Q: Which surface of the target, a putative zinc ribbon domain-containing protein from unclassified Bacteroidota, does this nanobody cover?

Target: MEKQICQSCGITLTEENKGLNADKSQNEEYCHYCFNYGEFTEPKMTLDLQIKKLSEMAISNFNLSEDEALTMAKKTLPKLKRWQH

Starting nanobody: QVQLVESVGGLVQPGDSLRLSCAASGPTDDVAAYAWFRQVPGKEREFVSHILWNGKTAYADSVEGRFTISRDSAKRTVYLQMNTLAPEDTAAYYCAAKYNVYQSPRDPANVDSWGQGTLVTVSS

Computed backbone of the complex, before any changes:
Amino acid sequence: MEKQICQSCGITLTEENKGLNADKSQNEEYCHYCFNYGEFTEPKMTLDLQIKKLSEMAISNFNLSEDEALTMAKKTLPKLKRWQH
Amino acid sequence: QVQLVESVGGLVQPGDSLRLSCAASGPTDDVAAYAWFRQVPGKEREFVSHILWNGKTAYADSVEGRFTISRDSAKRTVYLQMNTLAPEDTAAYYCAAKYNVYQSPRDPANVDSWGQGTLVTVSS
């Protein structure tokens, strides 16, 4: 069984962390931190700011250097649906 | 997605060593971390070790100093060297892959791909 990832921030989607569509059904593409009731929670977020935000989390959680965290975020986040336009 | 296949485990005596391997195929360039988890029947899968794309490693306290995770990128293979095995190390061992470093590496819910598992038995 393949797991899905949030197309905004890249975390693994679970039954508990999926965002909600406008009709309150579960969204299958975005987590609830990024997407709520049919809208992005941070609609002015940019790819560059998301890279910075998630790099800080990777540094904090995995003890990565800034360069290592930025390298991973710059490789992975642009491939996500939200950022491909 | 990344496919993971573990080597055959085994039955060993306390104090013995055993090396597990995990062959990865598919889009391995997308993997941020490989990990090993283990599961005793009736319990949840528990974190054993991980290795990040840049070579950094971490270990559960119960195995640190005895187990070593390593990786051969050319062979797309991850290894777990298990030394000084004890009966409490008896479990099904699972290879795992993660695509992100933004969620706790120790929670099995955050794993993106699993191998089928391999049994390691250390006699008591």
């Amino acid at each position: 069984m393949e797991k899905q990832i949030c197309q905004s921030c890249g975390i693994t989607l679970t039954e508990e962390n999926k965002g909600l569509n406008a009709d309150k059904s579960q969204n299958e593409e975005y987590c609830h931190y990024c997407f709520n009731y049919g809208e992005f929670t941070e609609p002015k977020m940019t790819l560059d700011l998301q890279i910075k935000k998630l790099s800080e989390m990777a540094i904090s959680n995995f003890n990565l250097s800034e360069d290592e965290a930025l390298t991973m975020a710059k490789k992975t986040l642009p491939k996500l649906k939200r950022w491909q336009h | 997605q990344v496919q993971l296949v573990e080597s055959v485990g085994g039955l060993v005596q306390p104090g013995d060593s055993l090396r597990l391997s995990c062959a990865a195929s598919g889009p391995t360039d997308d993997v941020a971390a490989y990990a090993w988890f283990r599961q005793v029947p009736g319990k949840e899968r528990e974190f054993v070790s991980h290795i990040l794309w840049n070579g950094k490693t971490a270990y559960a306290d119960s195995v640190e100093g005895r187990f070593t995770i390593s990786r051969d990128s050319a062979k797309r293979t991850v290894y777990l060297q298990m030394n000084t095995l004890a009966p409490e190390d008896t479990a099904a061992y699972y290879c795992a892959a993660k695509y992100n470093v933004y969620q706790s590496p120790r929670d099995p819910a955050n794993v993106d791909s699993w191998g089928q598992g391999t049994l390691v038995t250390v006699s008591s």

A: It covers loops near the N-terminus and a helical face that includes Leu54, Phe62 and Met72. Numbering is sequential along each chain, not by an antibody scheme. All structures and binding effects here are computed, not measured, and may be mistaken.

Q: The binder's Asn54 in CDR2 hydrogen-bonds to target Glu68, and Tyr102 in CDR3 packs on target Leu54 and Ala58. Is the N54Y+Y102M variant predicted to bind less well than the starting design?

A: Yes, weaker binding is predicted. No reliable pose emerges, so contacts cannot explain why.

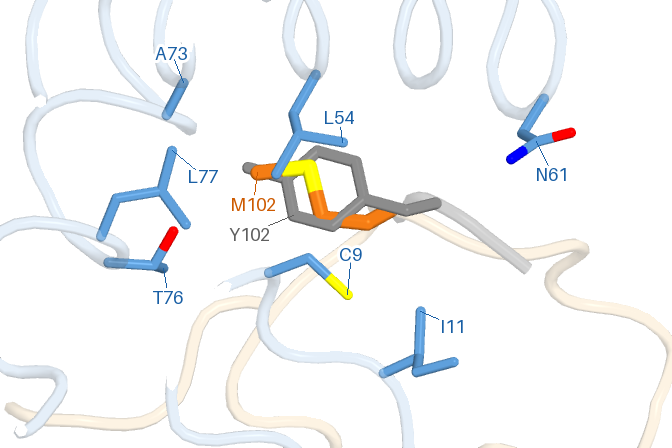
Y102M near target Leu54, Asn61 and Thr76, with old side chains gray, new ones orange and target residues blue. Each close-up shows one of several predicted models, with close polar atoms joined by dashes; the description keeps to bonds found in a majority of the models.

Q: The next candidate changes Tyr102 and CDR3's Asp112, which hydrogen-bonds to target Thr12. Is predicted binding lost with Y102F+D112N?

A: No, a large gain is predicted, making this the running best. Phe102 contacts target Gly10, Leu54, Met57, Ala73, Thr76 and Leu77, and its backbone bonds to Asn61. Asn112 keeps Thr12 and adds bonds to the target's Lys3 backbone. Dropping the hydroxyl probably suits a greasy pocket, though either swap could be responsible.

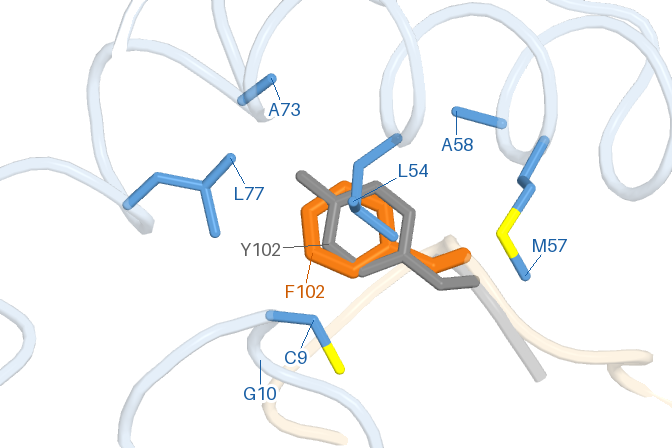
Y102F among target Leu54, Met57, Ala73 and Leu77.

Q: His50 in CDR2 and Val101 in CDR3 touch target Phe62, the valine also Met72. Tell me whether H50R+V101L looks better or worse than the running best.

A: Worse, by prediction. Leu101 keeps both partners, but Arg50 only grazes Phe62, and binder Leu52 loses its packing. A charge may suit this hydrophobic patch poorly.

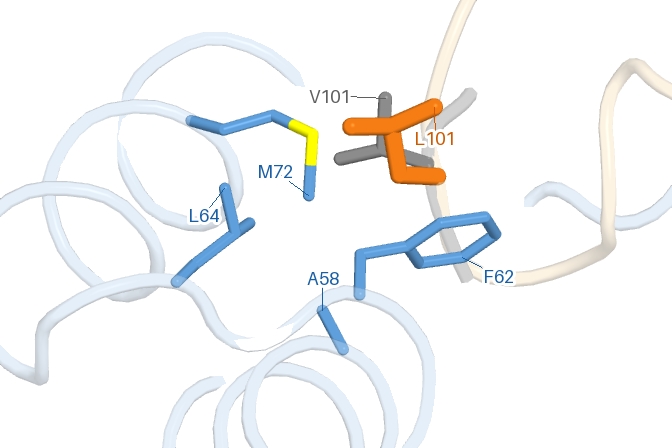
V101L beside target Phe62 and Met72.

Q: Lys56 in CDR2 bonds to target Glu68 and the Asn63 backbone, while Phe102 occupies the pocket. Should K56R+F102L keep, gain or lose binding?

A: It is predicted to lose a great deal. Arg56 preserves both bonds, but Leu102 misses target Ala73, Thr76 and Leu77, suggesting it underfills the pocket.

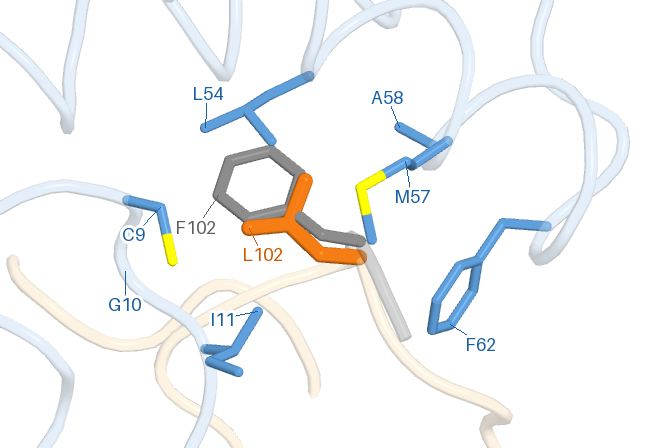
F102L near target Ile11, Leu54 and Met57.

Q: Trp53 in CDR2 rests on target Leu64, Glu68 and Met72, and Pro105 in CDR3 on Asn61 and Phe62. Does W53F+P105L improve predicted binding?

A: No, it makes it worse. Phe53 shifts to Met72 and Lys75, and Leu105 retains only Phe62. Losing proline's rigidity may also loosen the loop.

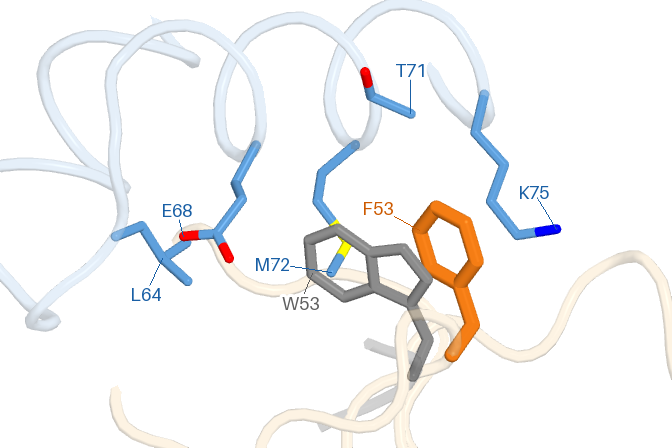
W53F near target Leu64, Met72 and Lys75.

Q: Tyr99 in CDR3 packs on target Glu2 and Ile5, hydrogen-bonding to the former; Phe102 holds the pocket. Would Y99D+F102Y be expected to bind less well?

A: Yes, weaker binding is expected. Asp99 scarcely reaches Ile5 and may repel Glu2. Tyr102 bonds to target Thr76 but loses Ala73 and Leu77.

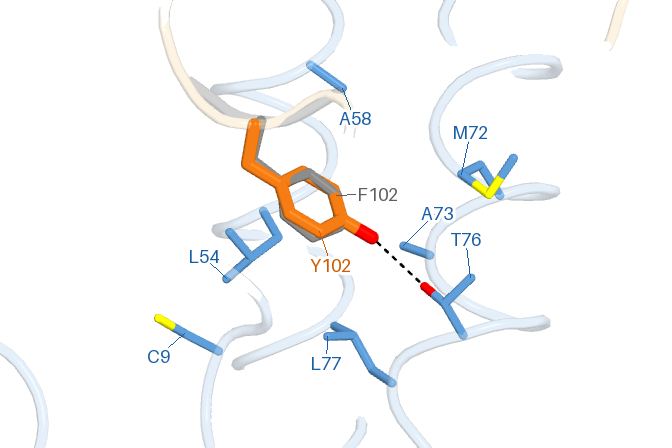
F102Y among target Leu54, Ala73, Thr76 and Leu77.

Q: In CDR3, Ser104 grazes target Asn61, and Asn110 bonds through its backbone to Thr12. Is modelled binding lost with S104Q+N110L?

A: No, it's gained, and this becomes the running best. Gln104 hydrogen-bonds to Asn61, plausibly thanks to its longer reach. Leu110 keeps the backbone bond, which needs no particular side chain. Neither swap is isolated.

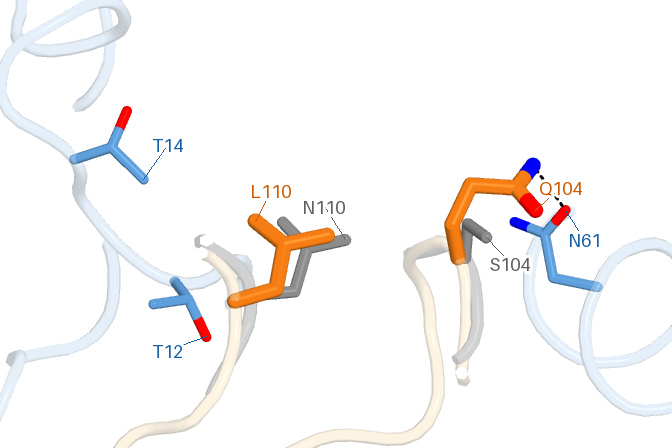
N110L and S104Q near target Thr12, Thr14 and Asn61.

Q: Lys98 in CDR3 brushes target Phe62, and Val101 sits against Phe62 and Met72. Does K98I+V101T come out better or worse?

A: Much worse, in the predictions. Ile98 has no lasting contact, and Thr101 trades Met72 for Leu64. Its hydroxyl may be unwelcome among these nonpolar residues.

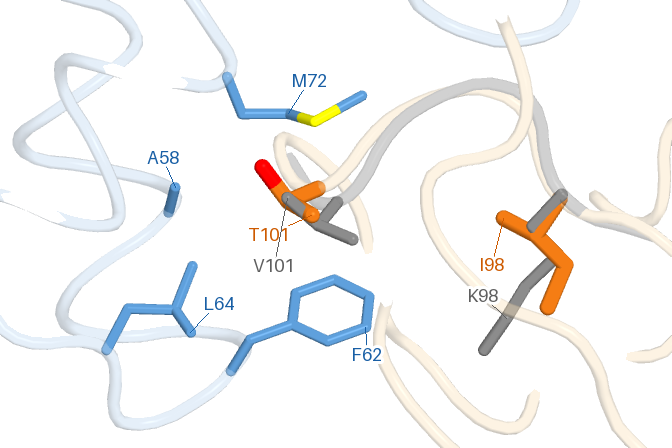
V101T and K98I, with target Phe62, Leu64 and Met72.

Q: Trp53 still covers target Leu64, Glu68 and Met72, and Phe102 the pocket. Is W53F+F102Y expected to keep, gain or lose binding?

A: Likely to lose it. Phe53 keeps those partners this time, while Tyr102 again bonds to target Thr76 and loses Ala73 and Leu77. That hydrogen bond apparently does not repay the lost packing.

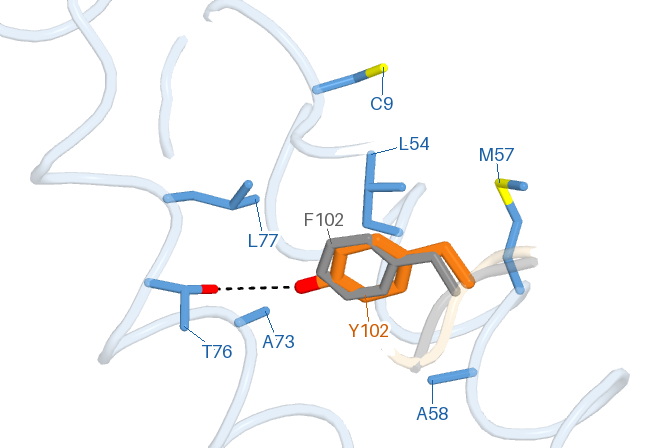
F102Y near target Ala58, Thr76 and Leu77.

Q: Pro105 touches target Asn61 and Phe62, while Asn112 bonds to Lys3 and Thr12. Does P105Y+N112R improve binding?

A: No, predicted binding falls sharply. Tyr105 loses Asn61. Arg112 forms a salt bridge with target Glu2 but gives up Thr12, as does binder Asn100, possibly a poor exchange.

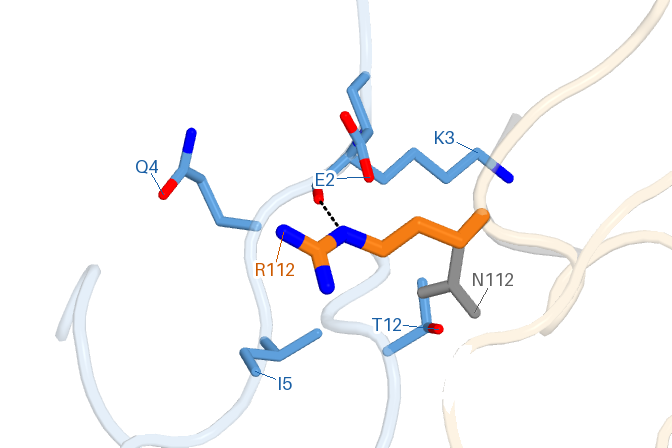
N112R near target Glu2, Lys3 and Thr12.

Q: Asn54 bonds to target Glu68, and Val101 spans Phe62 and Met72. Is N54H+V101M predicted to bind less well than the running best?

A: Yes, far weaker binding is predicted. His54 keeps the bond, but Met101 and binder Leu52 both lose Phe62. The longer side chain may disturb this cluster.

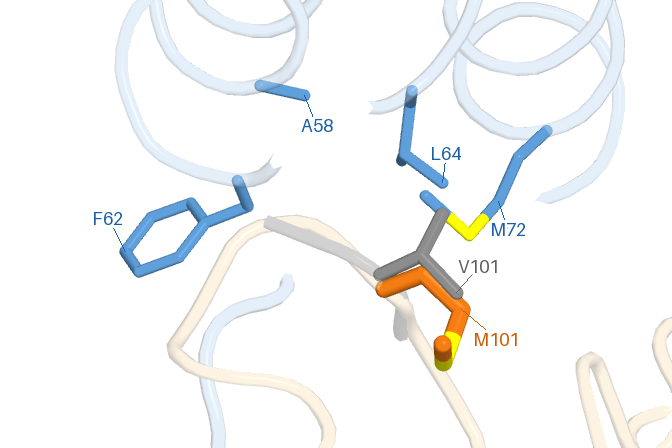
V101M near target Phe62 and Met72.

Q: Lys98 skims target Phe62, and Tyr99 lies on Glu2 and Ile5, bonding to Glu2. Is binding lost with K98R+Y99F?

A: No, a gain is predicted, and both swaps join the running best. Arg98 still hardly touches Phe62, and Phe99 keeps the packing. Binder Val2 and Ser113 now bond to Glu2, perhaps freed by the hydroxyl's removal, and binder Asp29 forms a salt bridge with target Lys75.

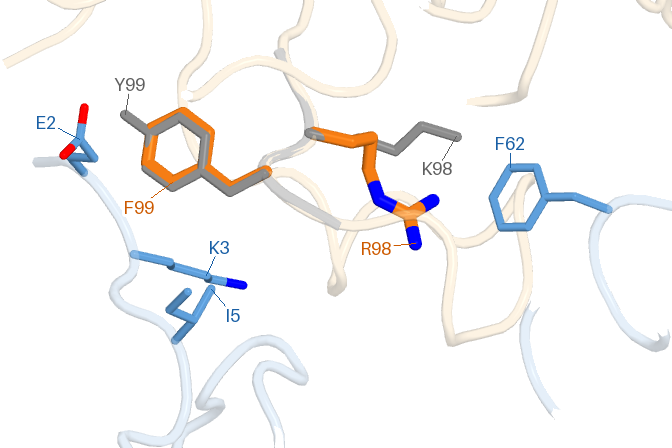
Y99F and K98R, with target Glu2, Ile5 and Phe62.

Q: Phe99 packs on target Glu2 and Ile5, and Pro105 on Asn61 and Phe62. Tell me whether F99Y+P105F looks better or worse.

A: Far worse, as modelled. Tyr99 regains its Glu2 bond while binder Val2 and Ser113 lose theirs, consistent with competition. Phe105 misses Asn61, like the other proline replacements.

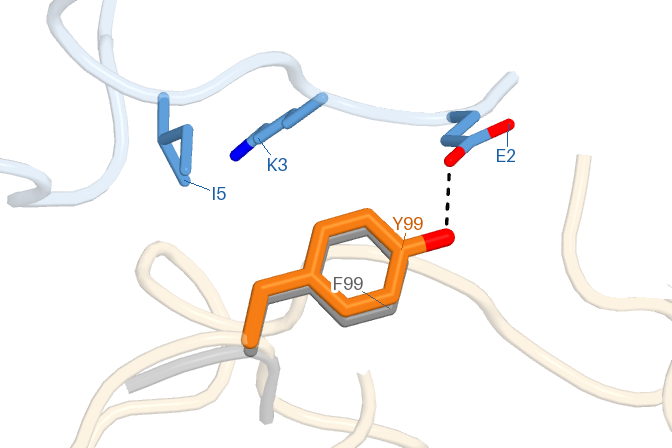
F99Y beside target Glu2 and Ile5.

Q: Phe99 covers target Glu2 and Ile5, and Asn112 links Lys3 and Thr12. Should F99N+N112Y keep, gain or lose binding?

A: A heavy loss is expected. Asn99 makes only glancing contacts, and Tyr112 bonds to Glu2 instead of Lys3 and Thr12. Both the ring's packing and the small amide's bonds are probably missed.

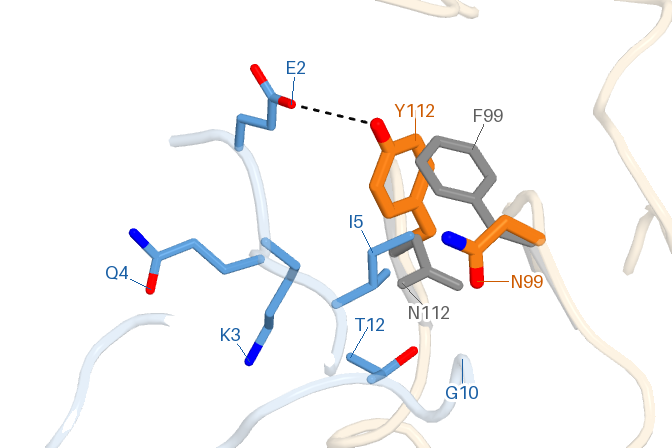
N112Y and F99N near target Glu2, Lys3, Ile5 and Thr12.

Q: Phe102 sits in the pocket, and Val111 in CDR3 grazes target Lys3. Does F102M+V111I improve predicted binding?

A: No, it worsens it. Ile111 remains marginal, while Met102 loses target Ala73, Thr76 and Leu77. A flexible chain seems a poor substitute for the ring.

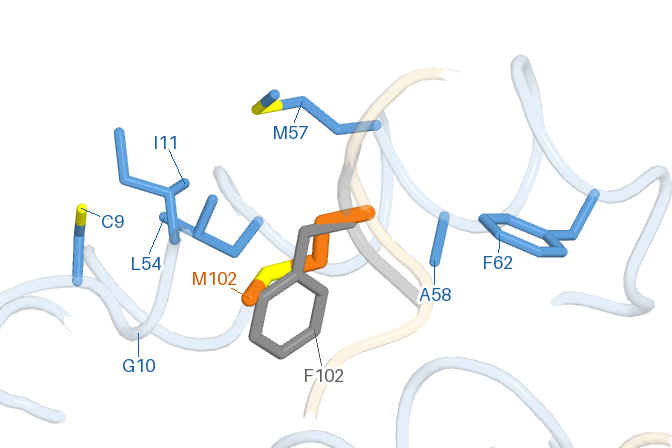
F102M near target Gly10, Leu54 and Met57.

Q: Asp29 in CDR1 holds target Lys75 by a salt bridge and a backbone bond, and Leu52 in CDR2 packs on Phe62. Would D29L+L52F be expected to bind less well?

A: Yes, much weaker binding is expected. Leu29 keeps only the backbone bond. Phe52 moves to target Leu64 and binder His50 loses Phe62, suggesting crowding.

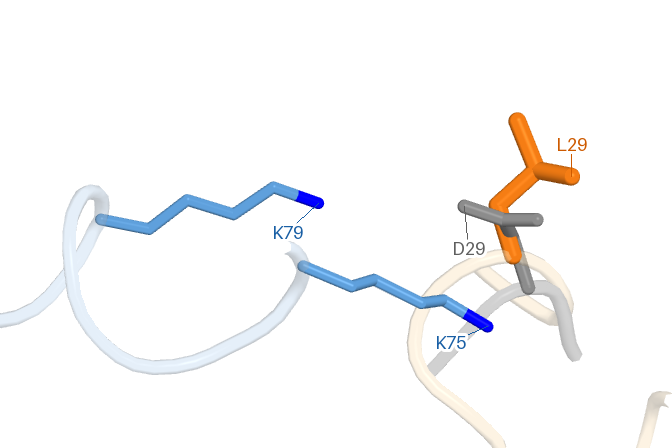
D29L near target Lys75 and Lys79.

Q: Ala109 in CDR3 bonds through its backbone to target Lys3, and Asn112 to Lys3 and Thr12. Is binding lost with A109D+N112R?

A: Yes, predicted binding declines steeply. Asp109 adds no contact. Arg112 again swaps Thr12 for target Glu2, apparently displacing binder Val2 and Phe99 from it.

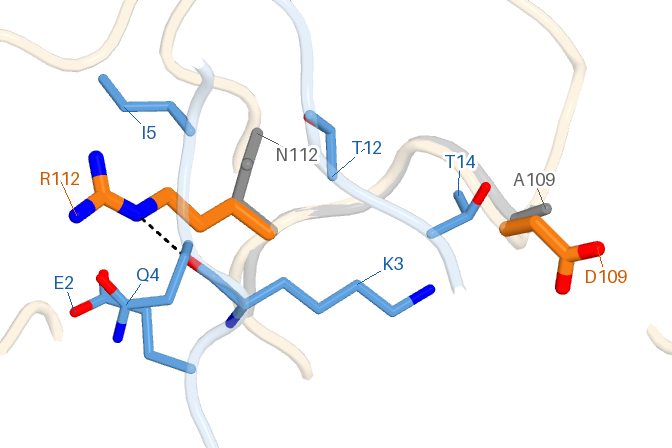
N112R and A109D near target Glu2, Lys3 and Thr12.

Q: Leu52 and Val101 share target Phe62, the valine also touching Met72. Is L52M+V101L better or worse than the running best?

A: Worse, by prediction. Met52 moves to target Leu64, and Leu101 keeps only Met72. Their joint loss of Phe62 is a plausible cause.

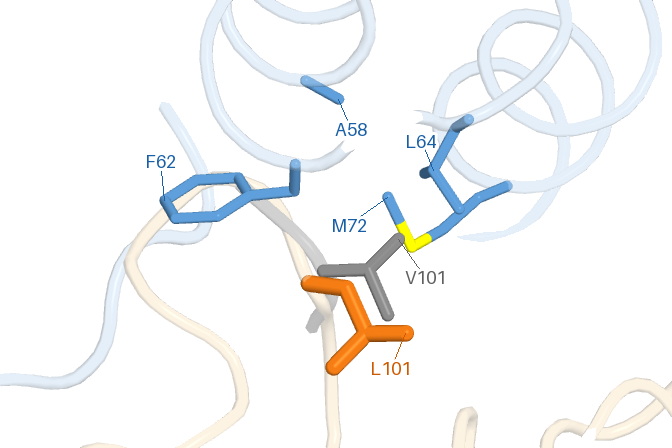
V101L near target Phe62, Leu64 and Met72.

Q: Which design is best overall?

A: The one carrying K98R+Y99F+Y102F+S104Q+N110L+D112N. It is predicted to bind far better than the start, with a confidently modelled interface.

Final sequence: QVQLVESVGGLVQPGDSLRLSCAASGPTDDVAAYAWFRQVPGKEREFVSHILWNGKTAYADSVEGRFTISRDSAKRTVYLQMNTLAPEDTAAYYCAARFNVFQQPRDPALVNSWGQGTLVTVSS

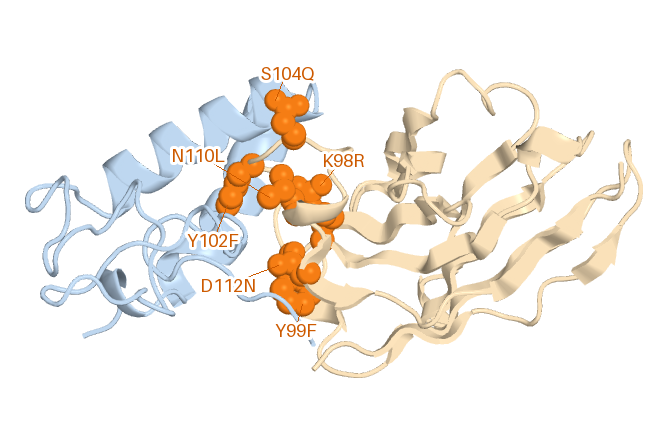
The final complex, with the target pale blue, the binder pale orange and changed side chains as orange spheres.

Q: What does this target want from a binder?

A: Since swaps come in pairs, each preference is an inference. The predictions favor Phe102 in the pocket lined by target Leu54, Ala73, Thr76 and Leu77, and compact Val101, Leu52 and Pro105 around target Phe62, with Trp53 nearby. Along the target's N-terminal loops they favor Phe99 against Glu2 and Ile5, and Asn112 bonding to Lys3 and Thr12. At the edges, binder Gln104 suits target Asn61, and binder Asp29 suits target Lys75.

They disfavor tyrosine or non-aromatic side chains at binder position 102, added bulk or polarity around target Phe62, small polar residues at binder position 99, and large ones at 112 that abandon target Thr12.